Designing a minibinder against an Alicyclobacillus arginine phosphatase

The target is a low molecular weight protein arginine phosphatase from Alicyclobacillus.

Target sequence: MQILFVCTGNTCRSPMAAALARHHAAIHGLDATIDSAGIYAVPGQPMTPLATDALIRRHVVVPQHNSKPVSPSLISDADFIFTMTTSHKADLLREFPGAAGKTYTLREFVEGGAAGDVPDPFGGPAEVYEACADALNSVVEQLIRKLAEEQGR

Starting binder, 91 residues: SEEMEEFLRHMHAGLSNLVEKAMERAREGASGDARRKAEEAAEFAPSFDSLSEEDTDLMIDLLIGAGTPEEQLALRRILRKYHELMEEARQ

Computed backbone of the complex, before any changes:
Amino acid sequence: MQILFVCTGNTCRSPMAAALARHHAAIHGLDATIDSAGIYAVPGQPMTPLATDALIRRHVVVPQHNSKPVSPSLISDADFIFTMTTSHKADLLREFPGAAGKTYTLREFVEGGAAGDVPDPFGGPAEVYEACADALNSVVEQLIRKLAEEQGR
Amino acid sequence: SEEMEEFLRHMHAGLSNLVEKAMERAREGASGDARRKAEEAAEFAPSFDSLSEEDTDLMIDLLIGAGTPEEQLALRRILRKYHELMEEARQ
């Protein structure tokens, strides 16, 4: 199972979501390859320090991360694509319309259609990153448990 | 809009990084053409709040000469989205 998390810059939300997903996959026994990318990412940027701090406080392994733009191979290889916002989903599907059947806004998939977007912490203070990490941790755990049940069938 | 404000923050950081890396490569031993283009770009401090066609052309020329294919892709996507958002804001 190949899971791709997508945000704007691939330095905050999507790499945090991927790290949290790997953490919960180990706990709940999901056999998955988990990656992240950004629609408007420039390559080679590390995770922002405040995002790294948020993972450390939650005892989640901080990966060696380099940002990358979404590519045709990442899209083709993914079984599931989870975007942080409705705008991300729309932008991704404009470039990759064939991915419509496997691309979801993260909170819509987990919590249902009225759940909303994951707000962008970029440029904000530490408490905004901590709130984002809490929201991602909750929704990503629910996602991983759901996918682990599906995989065990 | 929140979408526009989010995009512009990421665009500013991303374009600054692309230009800085390409200029470093051009100075370190790229071909004479790439170095010349980097020096022309160094004379511009583009406003990422409002990109002119001239600034856009300079960034494209710099990344053709000293940018990787992945960096060129990033530049194209960023500029396309910027143009779309500016067009929407104009109505």

The site is mostly loops, including Ile39 to Gln45, Lys68 to Val70, Asp120 and Phe122, beside a helix carrying Asp91, Arg94 and Glu95. The binder meets it with helices 1 and 4. All structures here are predicted, and the verdicts on binding are computed from them, not measured. Each step mutates the incumbent, the best design so far, and is compared with it.

Problem: Does Leu79Lys render the binder less effective at binding the target?

Solution: No, it is predicted to be more effective, and the mutation is kept. Neither side chain at this helix 4 position holds a contact with the target, so the effect is presumably indirect. Elsewhere, binder Arg77 gains a hydrogen bond to the backbone of target Ile39, while binder Asn17 and Ala74 leave target Val42.

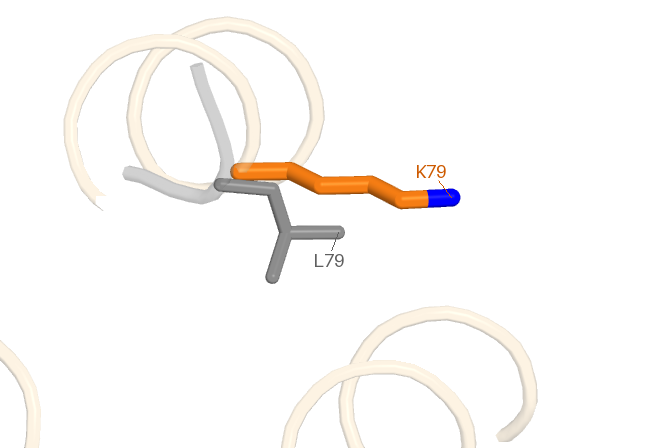
Leu79Lys, with the old side chain gray and the new one orange; target residues, blue in these close-ups, are too distant to appear. The close-ups each come from a single predicted structure, whose polar contacts are dashed; the text goes by what most predictions agree on, which may be fewer bonds.

Problem: Evaluate Glu3Tyr+Ala13Asn: better binder, worse binder, or equivalent?

Solution: Equivalent in the prediction, so the incumbent stays. In helix 1, tyrosine replaces a like-charge approach to target Asp91 with a hydrogen bond and also reaches target His88. Asn13 rests against target Phe122, as alanine did. The seemingly friendlier chemistry brings the pair no net gain.

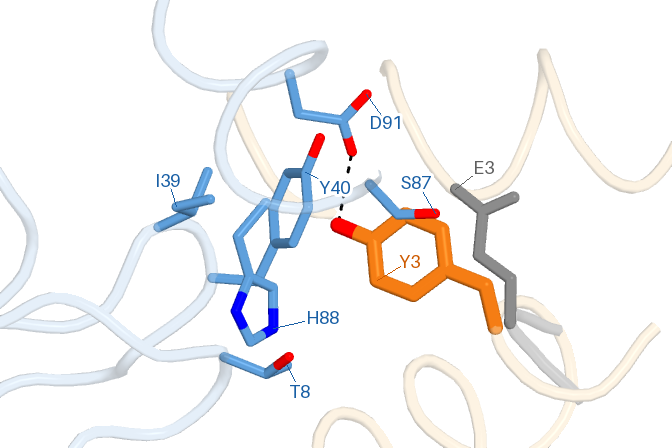
Glu3Tyr near target Ser87, His88 and Asp91.

Problem: What's the likely effect of Ala74Leu?

Solution: Likely no real change, and alanine stays. This helix 4 residue moves from target Pro69 to Tyr40, Ala41 and Val42. Leucine suits that nonpolar patch, but binder Glu71 loses touch with target Pro43, so contacts may simply be traded.

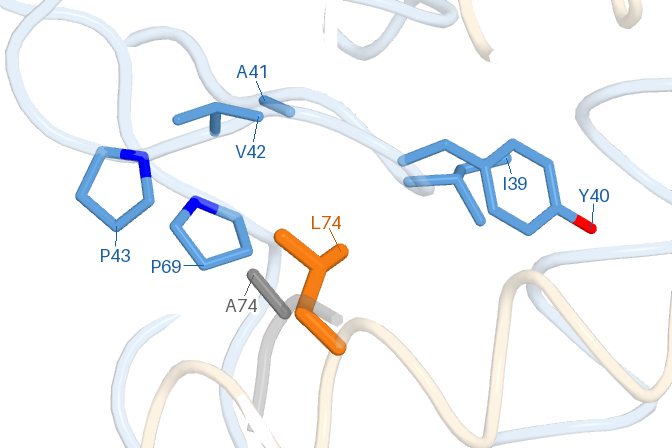
Ala74Leu beside target Tyr40, Ala41, Val42 and Pro69.

Problem: Is Glu71Asp+Glu84Pro a good idea or a bad idea for binding?

Solution: A bad idea by the prediction; binding drops and the pair is discarded. The shorter Asp71 only grazes target Pro43, and Pro84 gives up a salt bridge to target Arg94. Proline may also disturb helix 4. Either mutation could be responsible.

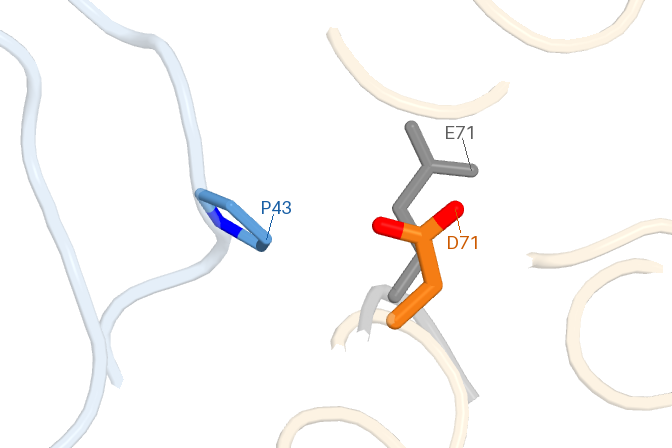
Glu71Asp next to target Pro43.

Problem: Does Arg80Lys make the binder less effective?

Solution: No, it is modelled as equally effective, and the incumbent stands. Position 80 in helix 4 loses its salt bridge to target Glu95, but binder Arg77 forms one instead, which may compensate.

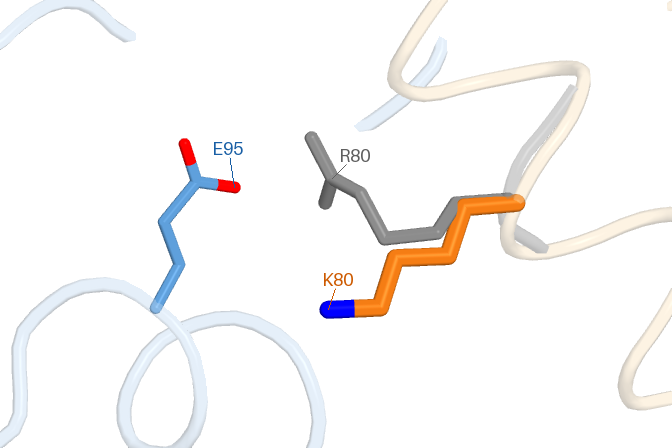
Arg80Lys with target Glu95.

Problem: Is the binder better, worse or equivalent with Gly14Ala+Ile78Leu?

Solution: Worse, as computed, so neither is kept. Gly14 in helix 1 only brushes target Val42 and Gln45, whereas alanine presses against Val42. Leu78 in helix 4 keeps isoleucine's contact with target Tyr40. Binder Arg77 loses its hydrogen bond to the target Ile39 backbone. The added methyl may crowd the loop, though the pairing leaves that uncertain.

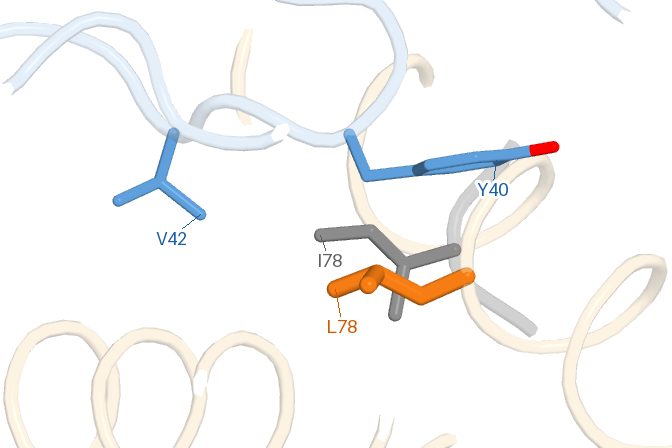
Ile78Leu by target Tyr40 and Val42.

Problem: What is Asn17Phe+Ile64Leu likely to do?

Solution: Likely little to binding, and the incumbent remains. In helix 1, Phe17 extends asparagine's contact with target Gln45 to Gly44, which binder Lys21 stops touching. Position 64 in helix 3 stays off the interface. A larger nonpolar surface at 17 shows no benefit in this pairing.

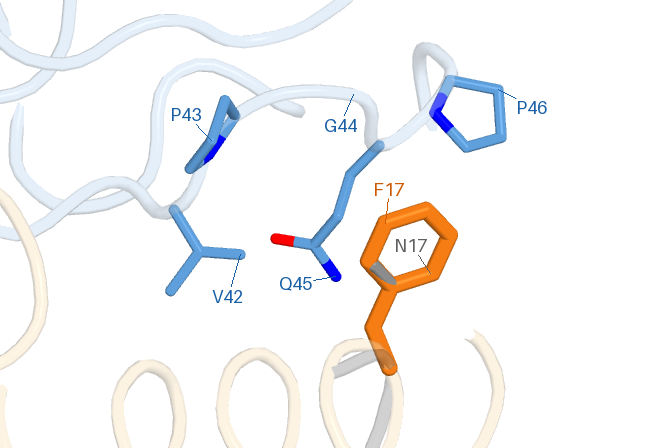
Asn17Phe along target Pro43, Gly44 and Gln45.

Problem: Glu70Val+Ala74Ile: good idea or bad idea?

Solution: Neither, really. Predicted binding holds steady, and the pair is set aside. In helix 4, Val70 keeps target Pro43 but lets go of Pro69, while Ile74 touches Pro69 and adds Tyr40. Again, extra bulk at 74 seems only to redistribute contacts.

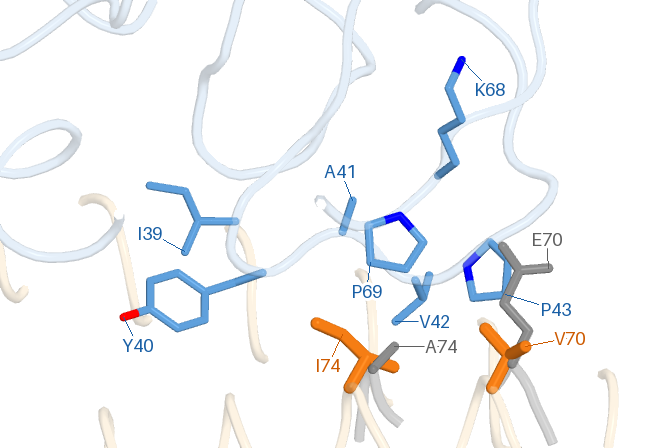
Ala74Ile and Glu70Val facing target Tyr40, Pro43 and Pro69.

Problem: Does Met59Leu+Ile78Leu leave the binder less effective?

Solution: No, the prediction finds it equally effective, and nothing is carried forward. Position 59 in helix 3 makes no lasting target contact, and Leu78 still lies against target Tyr40. Since leucine is tolerated here, suspicion for the earlier Gly14Ala+Ile78Leu loss falls mainly on Gly14Ala.

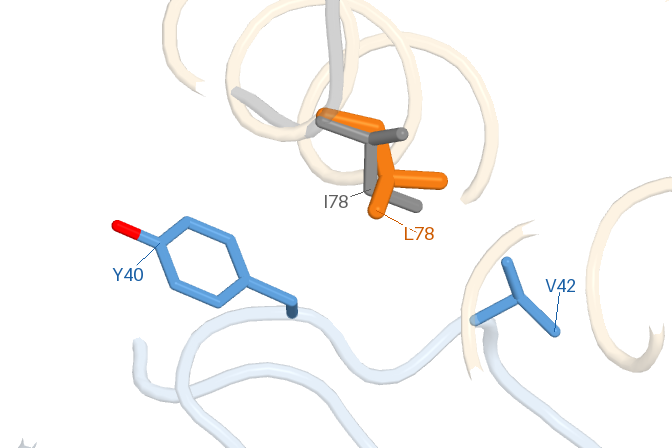
Ile78Leu alongside target Tyr40 and Val42.

Problem: Evaluate Asn17His+Pro46Lys: better, worse, or equivalent?

Solution: A better binder in the model, and the new incumbent. Where Asn17 merely touched target Gln45, histidine lies against Gly44 and Gln45 and hydrogen bonds to the backbone of Pro43 and Gly44. A polar ring can satisfy exposed loop backbone as phenylalanine cannot, which may explain the gain. Lys46 in helix 2 is away from the interface, like the proline before it, but could contribute through the fold.

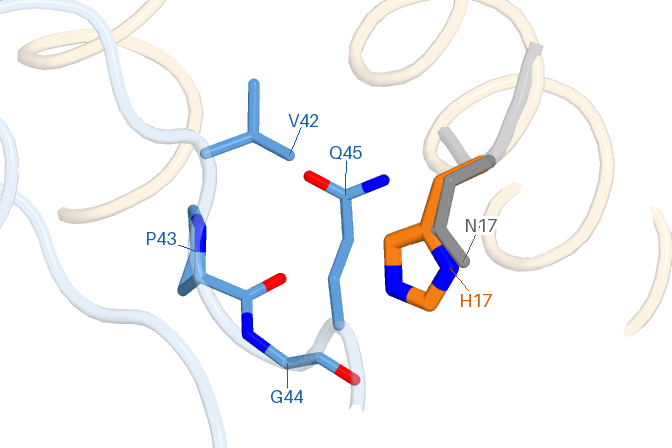
Asn17His against target Pro43, Gly44 and Gln45.

Problem: What's the likely effect of Phe7Ile+Arg77His?

Solution: Likely a large loss in binding, and the pair is rejected. Arg77 in helix 4 lay against target Ile39 and Tyr40, hydrogen bonded to the Val70 backbone and formed a salt bridge with Glu95. Histidine, shorter and mostly uncharged, touches only target Pro69. In helix 1, Ile7 still meets target Tyr40, but binder Arg9 loses its salt bridge to target Asp120. Losing arginine's network is a plausible cause, though Ile7 may share the blame.

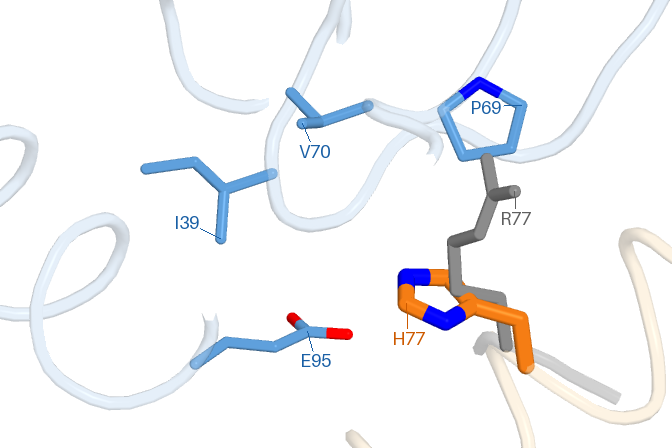
Arg77His, with the old binder laid onto the new pose, near target Ile39, Pro69, Val70 and Glu95.

Problem: Would Glu71Tyr+Arg77Lys be a good or a bad idea for binding?

Solution: A bad one; expected affinity falls, and the incumbent holds. Tyr71 touches target Pro43, as glutamate did. Lys77 keeps the salt bridge to target Glu95, but its backbone hydrogen bond moves from Val70 to Ile39. Binder Glu70 and Ala74 leave target Pro69, and binder Arg80 loses Glu95. This step cannot separate the two mutations.

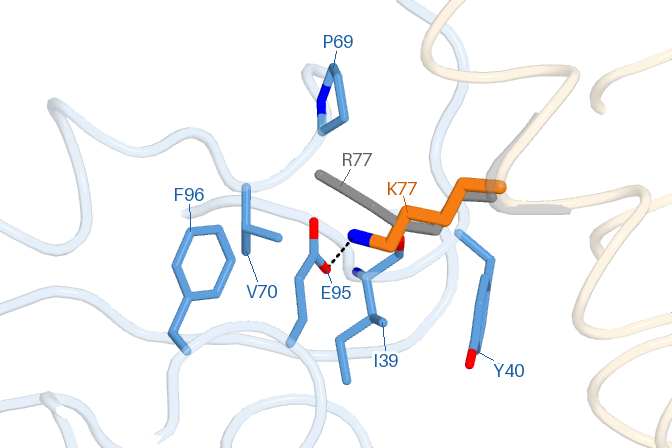
Arg77Lys among target Ile39, Tyr40, Val70 and Glu95.

Problem: Does Phe7Thr+Lys81Glu render the binder less effective?

Solution: Yes, it is predicted to be less effective, and both are dropped. Thr7 still touches target Tyr40, with a smaller side chain. In helix 4, Glu81 gains a salt bridge to target Arg94 and a hydrogen bond to Tyr40, but turns lysine's salt bridge with Asp91 into a like-charge approach. Binder Glu6 also loses hydrogen bonds to target Thr8 and His88. The missing ring, the reversed charge or both may be at fault.

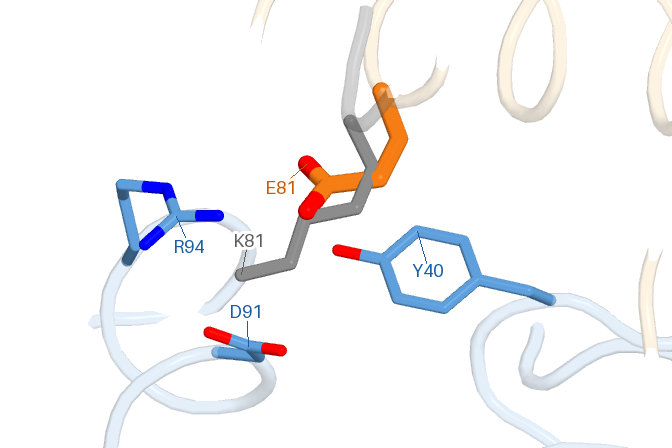
Lys81Glu with target Tyr40, Asp91 and Arg94.

Problem: Evaluate Arg77Lys alone: better, worse, or equivalent?

Solution: Equivalent, as modelled, so arginine stays. Lysine again keeps the salt bridge to target Glu95 and bonds to the Ile39 backbone instead of Val70. A long, positive side chain apparently suffices, even though binder Glu70 and Ala74 leave target Pro69. The earlier Glu71Tyr+Arg77Lys loss therefore points to Tyr71, alone or in combination.

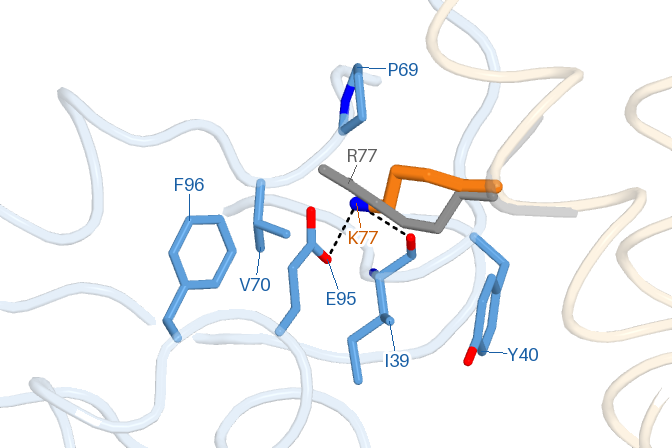
Arg77Lys near target Ile39, Val70 and Glu95.

Problem: What's the likely effect of Glu71Ile+Arg77Gln?

Solution: Likely a loss in binding, and the incumbent is retained. Ile71 maintains the contact with target Pro43. Neutral Gln77 only skims target Tyr40 and Glu95, without arginine's salt bridge or backbone hydrogen bond. That fits a need for positive charge at 77, although Ile71 may also cost something.

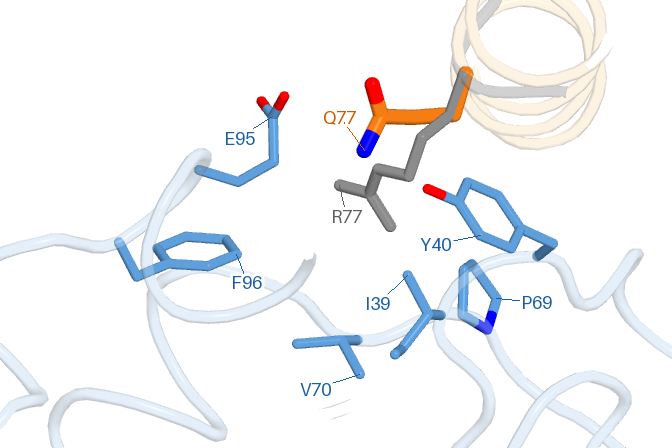
Arg77Gln near target Tyr40, Val70 and Glu95.

The best design carries Leu79Lys+Asn17His+Pro46Lys. It is predicted to bind far better than the start, with a confidently modelled interface.

Final sequence: SEEMEEFLRHMHAGLSHLVEKAMERAREGASGDARRKAEEAAEFAKSFDSLSEEDTDLMIDLLIGAGTPEEQLALRRIKRKYHELMEEARQ

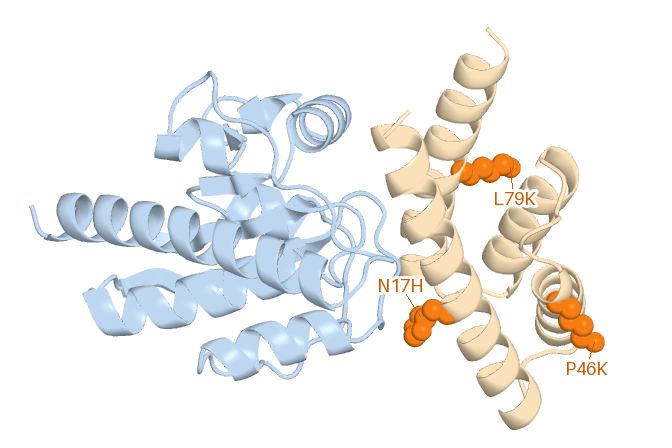
The final complex, with the target pale blue, the binder pale orange and the side chains that differ from the start as orange spheres.

Against this target, the predictions favor a long, positive side chain at binder position 77, arginine or lysine, reaching target Glu95 and the nearby loop backbone. They favor lysine over leucine at 79, off the interface, and histidine at 17 against the target's Pro43 to Gln45 stretch, although it arrived together with Lys46. Target Tyr40 is covered by binder Phe7, Lys81 and an aliphatic residue at 78, with Lys81 and Glu84 pairing with target Asp91 and Arg94. Binder Glu6, Arg9 and His10, never mutated, engage target Thr8, Arg13, Asp120 and Phe122.

The predictions give no reward for extra bulk at 74. They disfavor designs that remove the charge at 77, shrink Phe7, enlarge Gly14, replace Glu71, reverse the charge at 81 or put proline at 84. All of those warnings come from paired mutations, so each marks a risk rather than an isolated cause.